Minibinder variants against small ribosomal subunit protein bS20c

The target is small ribosomal subunit protein bS20c from Trieres chinensis: MANNASAEKRILINERNRLQNRFYKSSVRTLTKLYLKDLEVYKISRNPSDKEKAKNRLSLVYSLIDKGSKRNVFHKNTAARKKSKLASQLKIA

The starting minibinder is: SDLERTIRLLQAVLAVRQDALAKTRAAYRRFGKQKDKDFAESLEGDIRTIKAFIALNKDDLAD

Co-folded model of the target and the binder:
């Protein structure tokens, strides 16, 4: 008799890998947009608390890029380029 | 554990997306820009995906 529990576990593992890739790609895209919005708010207000909010968002985006790169969702060179650009935008803001 | 750290990251990103969705919907109601409606729909899809991924990771943790 076929082992349905083992087959079901394999299906869930494959679905997890698909969702993981989707999660990292979508999350980096979306949170980058939100980070840039936070930066625009700071550029107008010059309030230190708005800058700190942008910095906290950047930290989250960095974590997503690094973890996605470790899982081979992003190429190493692409990940490094994106992080450098995001950091530069905060520095010149 | 690595799995627990992953779940915490997913939950943090979910919360950010839910807040962004609420704000984007409010902006669309106020200004009517199509880009806000499109972004809200994208956020809704992402939230469903993140919730499914959280559920799978929680099942793995209990297993």
């Amino acid at each position: 008799m076929a082992n349905n529990a083992s087959a079901e576990k394999r299906i869930l593992i494959n679905e997890r890998n698909r969702l993981q890739n989707r999660f990292y790609k979508s999350s980096v895209r979306t949170l980058t947009k939100l980070y840039l919005k936070d930066l625009e708010v700071y550029k107008i207000s010059r309030n230190p608390s708005d800058k700190e909010k942008a910095k906290n968002r950047l930290s989250l985006v960095y974590s997503l890029i690094d973890k996605g790169s470790k899982r081979n969702v992003f190429h190493k060179n692409t990940a490094a380029r994106k992080k450098s650009k995001l950091a530069s935008q905060l520095k010149i803001a | 554990s690595d799995l627990e750290r992953t779940i915490r990251l997913l939950q943090a990103v979910l919360a950010v997306r839910q807040d962004a969705l609420a704000k984007t919907r409010a902006a669309y109601r106020r200004f009517g820009k199509q880009k806000d409606k499109d972004f809200a729909e994208s956020l809704e899809g992402d939230i469903r995906t993140i919730k499914a991924f959280i559920a799978l990771n929680k099942d793995d943790l209990a297993d």

All structures and binding outcomes here are computed predictions, not laboratory measurements.

Is the binder with L9Y, F53L and L56W predicted to improve on the starting design, the first parent? No, it is a step backward. In the parent, Leu9 in helix 1 rests against target Leu64 and Lys67. In helix 2, Phe53 covers target Leu19, Gln20 and Phe23, and Leu56 meets target Arg16. The variant cannot be placed reliably, so contacts cannot show which mutation is responsible.

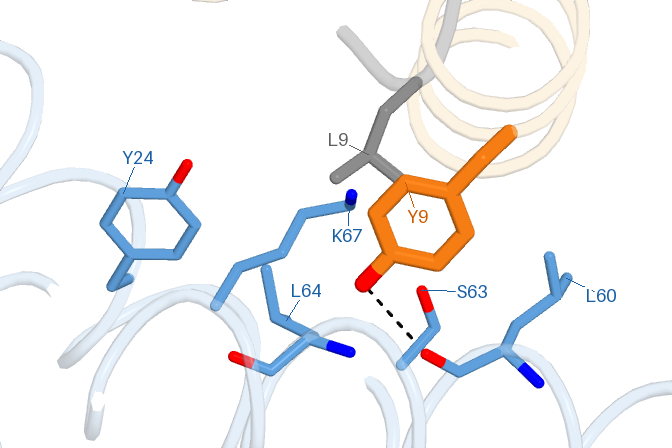
L9Y beside target Tyr24, Leu64 and Lys67, with the old side chain gray, the new one orange and target residues blue. These views use one predicted model apiece and draw its polar contacts as dashes; a bond that most other predictions lack is treated as absent in the text.

Should R17L with D60L be kept or cut? Keep; predicted binding improves greatly, making this the parent. In helix 1, Leu17 gives up arginine's hydrogen bonds to target Ser26 and Ser27 and only grazes target Thr30, Leu31 and Leu34. In helix 2, position 60 trades a salt bridge with target Arg16 for packing, while Thr49 gains contact with target Arg22 and Phe23. Removing a positive charge beside a hydrophobic patch on this basic target may help, but neither mutation is tested alone.

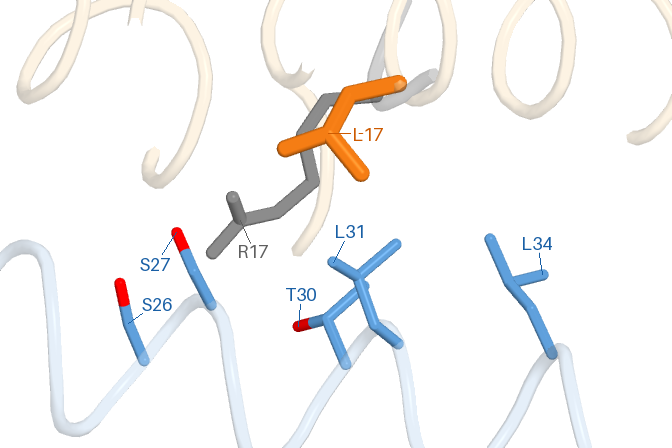
R17L among target Ser26, Ser27, Thr30, Leu31 and Leu34.

Would Y28F and I50T help or hurt? They help slightly in the prediction, and both carry forward. Position 28 in helix 1 has no stable target contact either way, and Thr50 in helix 2 touches target Phe23 as isoleucine does. Elsewhere, binder Asp2 gains a salt bridge to target Lys67 and binder Leu17 settles against target Leu31, so the benefit may be indirect.

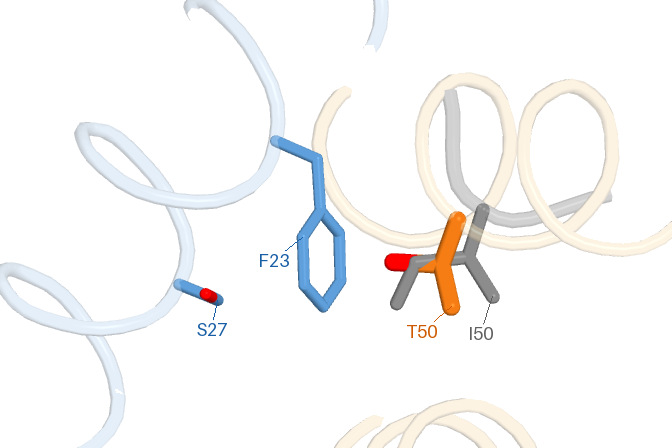
I50T near target Phe23 and Ser27.

What binding outcome is expected from N57D with L60D? Likely impaired relative to the parent, which stays. Both helix 2 aspartates form salt bridges with target Arg16, where previously Leu60 packs and Asn57 makes no lasting contact. However, binder Leu9 loses target Leu64 and Lys67, and binder Val13 loses target Phe23. The charge pairs apparently fail to repay that lost packing.

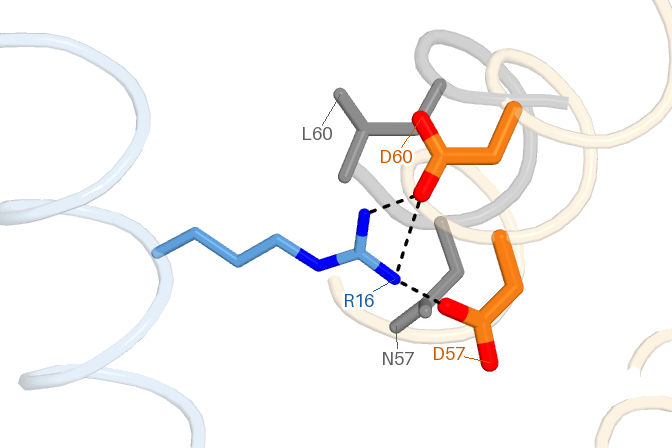
L60D and N57D with target Arg16.

Are F39Y, T49W and D63V predicted to be an improvement? No, they set the design back. In helix 2, Phe39 lies against target Lys33 and Leu34, whereas Tyr39 only skims that region. Trp49 reaches target Leu19 but lacks threonine's hydrogen bond to target Arg22 and its contact with Phe23. Terminal Val63 newly meets target Glu8 and Lys9, yet binder Val13 loses target Phe23 and Leu31. The bulky tryptophan may shift the fit.

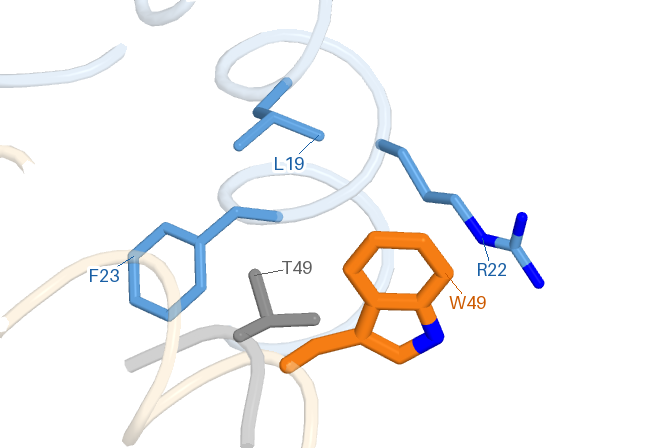
T49W beside target Leu19, Arg22 and Phe23.

Keep or cut D2Q, F39D and D46K? Cut; modelled binding worsens. Gln2 in helix 1 replaces salt bridges to target Lys67 and Arg71 with a hydrogen bond to Lys70. In helix 2, Asp39 loses the ring's packing, and Lys46 retains a hydrogen bond to target Thr30 but not Ser26. Losing the acids at 2 and 46 plausibly suits this basic target poorly.

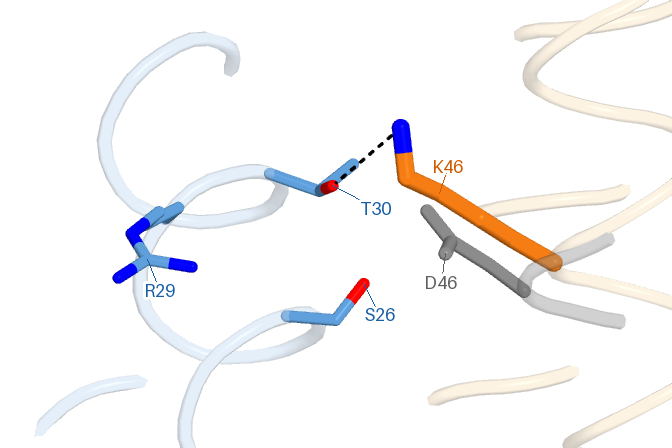
D46K near target Ser26, Arg29 and Thr30.

Would D46Q with F53D help or hurt the modelled interaction? Hurt, so the parent stands. Phe53 spans target Leu19, Gln20, Phe23 and Tyr24, while Asp53 hardly reaches the surface. Gln46 holds target Thr30 but releases Ser26. A short, charged side chain is probably a poor cover for the aromatic patch, although the two mutations' effects cannot be separated.

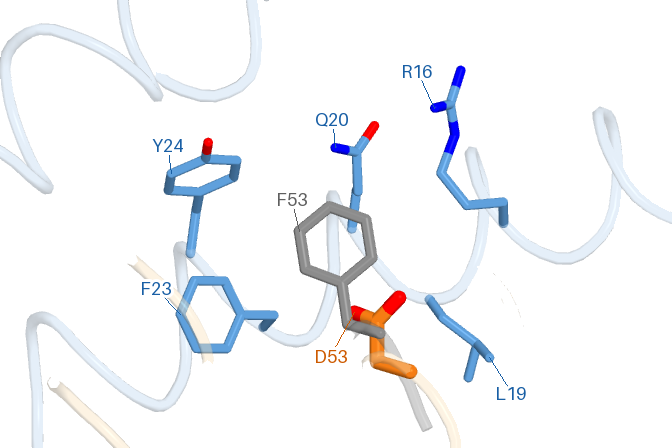
F53D with target Arg16, Leu19, Gln20, Phe23 and Tyr24.

How is binding expected to change with D2E, L10A and L56M? It likely improves, and this variant becomes the parent. Glu2 pairs with target Lys67 and Lys70 instead of Lys67 and Arg71. Ala10 in helix 1 still touches target Phe23 despite its smaller size, and Met56 adds target Leu19 to leucine's contact with Arg16. Longer reach at 2 and 56 may outweigh losses elsewhere, including binder Phe53's contact with target Leu19.

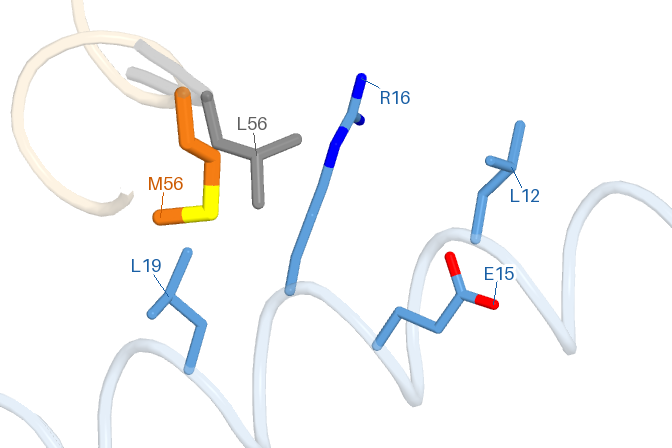
L56M near target Leu12, Glu15, Arg16 and Leu19.

Is A15P with K33R predicted to beat the parent? No, they are roughly equal, so neither mutation is kept. Binder positions 15, in helix 1, and 33, in the loop, have no persistent target contact before or after. Proline usually strains a helix, and binder Val13 does lose target Phe23 and Leu31, so the contacts leave the tie unexplained.

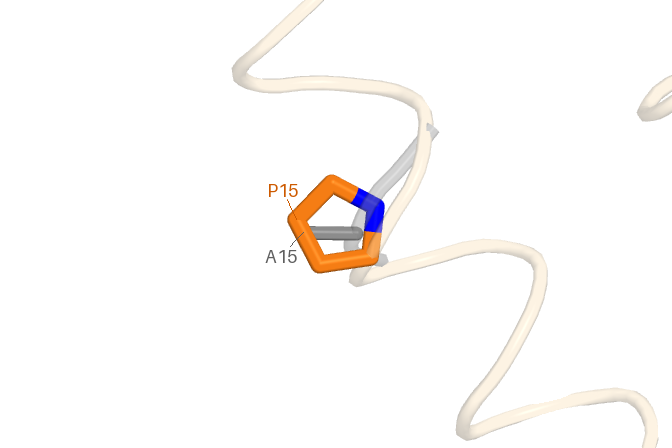
A15P, with no target residue close enough to draw.

What is the call on D19E, R29K and F39E: keep, cut or indifferent? Indifferent; predicted binding is flat, and the parent stays. In helix 1, Glu19 gains a salt bridge to target Lys53, while position 29 remains unengaged. Glu39 exchanges packing against target Lys33 and Leu34 for a salt bridge to Lys37. Charge pairing may compensate for the missing ring.

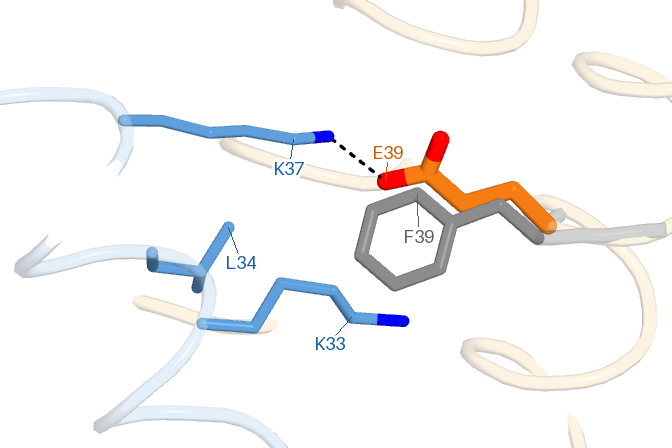
F39E beside target Lys33, Leu34 and Lys37.

Would F31Y and K51R help or hurt predicted binding? Neither, really, and they are set aside. Positions 31 in helix 1 and 51 in helix 2 hold no stable target contact in either form. Binder Asp46 gains polar contacts with target Ser26 and Arg29, while binder Thr49 loses its hydrogen bond to target Arg22.

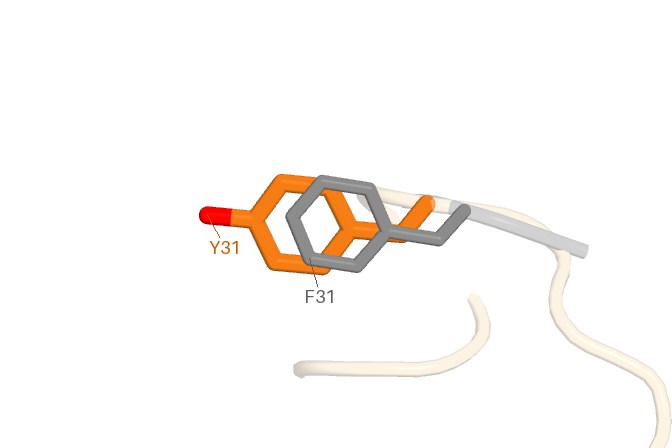
F31Y, with no target residue within drawing range.

What is expected of F31Y, G45D and L60K? Binding is likely comparable to that of the parent, which remains. Tyr31 stays unengaged, Asp45 in helix 2 adds a salt bridge to target Arg22, and Lys60 leans on target Arg16, which Leu60 only brushes. Binder Asp59 and Asp63 also pair with that arginine, so extra salt bridges need not bring a gain.

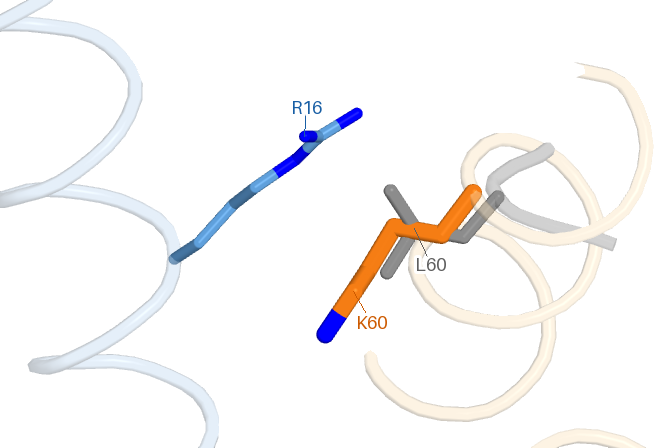
L60K beside target Arg16.

Is the variant with K23R and T49E predicted to be better? No, it is about level and is not adopted. Arg23 in helix 1 leaves a positive charge near target Lys53, just as lysine does. Glu49 turns the hydrogen bond with target Arg22 into a salt bridge but leaves target Phe23, possibly an even trade.

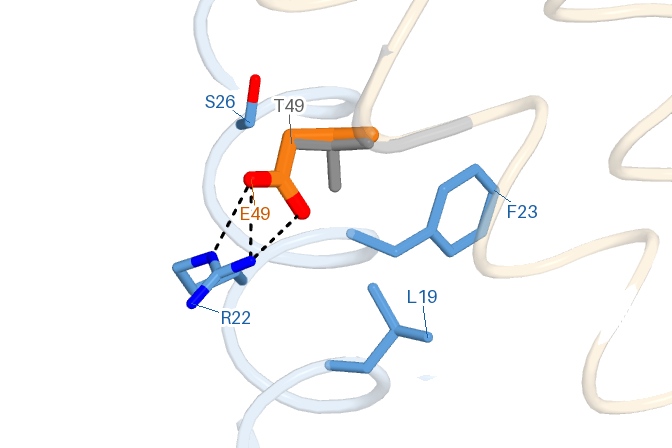
T49E among target Leu19, Arg22, Phe23 and Ser26.

Keep, cut or indifferent for F31Y, K33L and G45D? Indifferent; computed binding holds steady, as does the parent. None of these binder positions engages the target consistently before or after. Asp45 lacks its earlier salt bridge to target Arg22, suggesting that this pairing is unreliable.

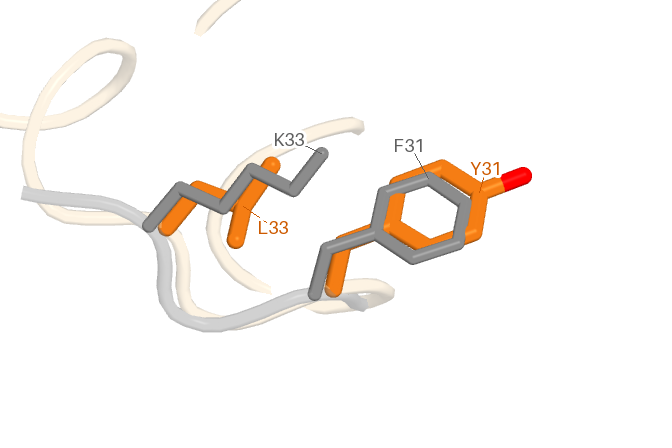
F31Y and K33L, with no target residue near enough to show.

Would F39I with F53M help or hurt? Neither, by prediction, so the parent is retained. Ile39 loses contact with target Lys33 and Leu34, suggesting that this packing is dispensable. Met53 covers target Gln20, Phe23 and Tyr24 just as phenylalanine does, so a long, flexible hydrophobic chain seems able to replace the ring.

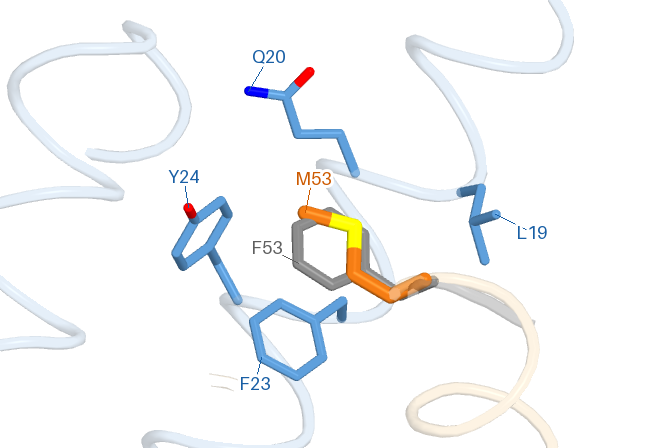
F53M near target Leu19, Gln20, Phe23 and Tyr24.

What binding is expected with D46N and M56Q? Likely similar to the parent's, and neither carries forward. Asn46 extends aspartate's hydrogen bonding from target Thr30 to Ser26 and Ser27, so a negative charge appears unnecessary here. Gln56 preserves methionine's packing against target Arg16 and Leu19 and adds a hydrogen bond to that arginine's backbone.

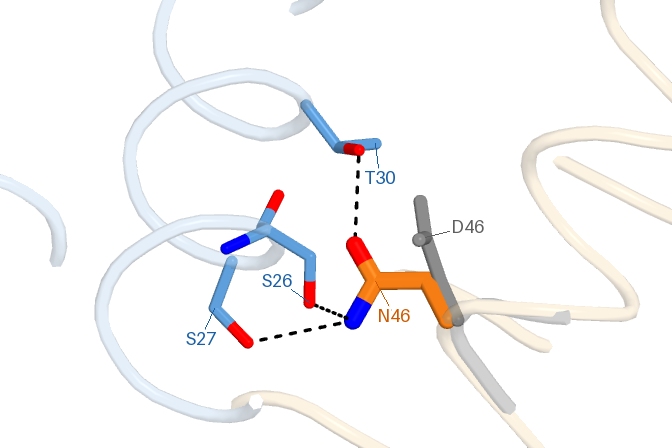
D46N beside target Ser26, Ser27 and Thr30.

The best design overall carries D2E, L10A, R17L, Y28F, I50T, L56M and D60L, and is predicted with a confident interface to bind far better than the start: SELERTIRLAQAVLAVLQDALAKTRAAFRRFGKQKDKDFAESLEGDIRTTKAFIAMNKDLLAD

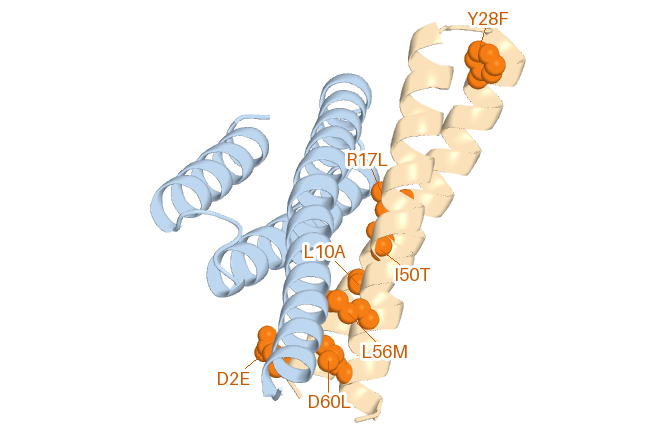
The final complex, with the target pale blue, the binder pale orange and side chains that differ from the start as orange spheres.

The predictions favor a compact hydrophobic face on binder helix 1, where Leu9, Ala10, Val13, Val16, Leu17 and Ala20 together cover target Phe23, Thr30, Leu31, Leu34, Leu60 and Leu64. At its edge, they favor an acid at binder position 2 facing target Lys67 and Lys70.

On helix 2, they favor phenylalanine or methionine at 53 over target Phe23 and Tyr24, with Thr49 and Thr50 alongside. Position 56 suits a long, flexible methionine or glutamine against target Arg16 and Leu19, and position 46 a short aspartate or asparagine bonding to target Thr30. Binder positions 39 and 60 tolerate some variety.

The predictions argue against arginine at binder position 17, aspartate at 53 or 60, longer side chains at 46, and bulky aromatics at 9, 49 or 56, though each warning rests on mutations made in combination. Added salt bridges often leave predicted binding unchanged, and they appear to be a poor trade when hydrophobic packing on helix 1 is lost.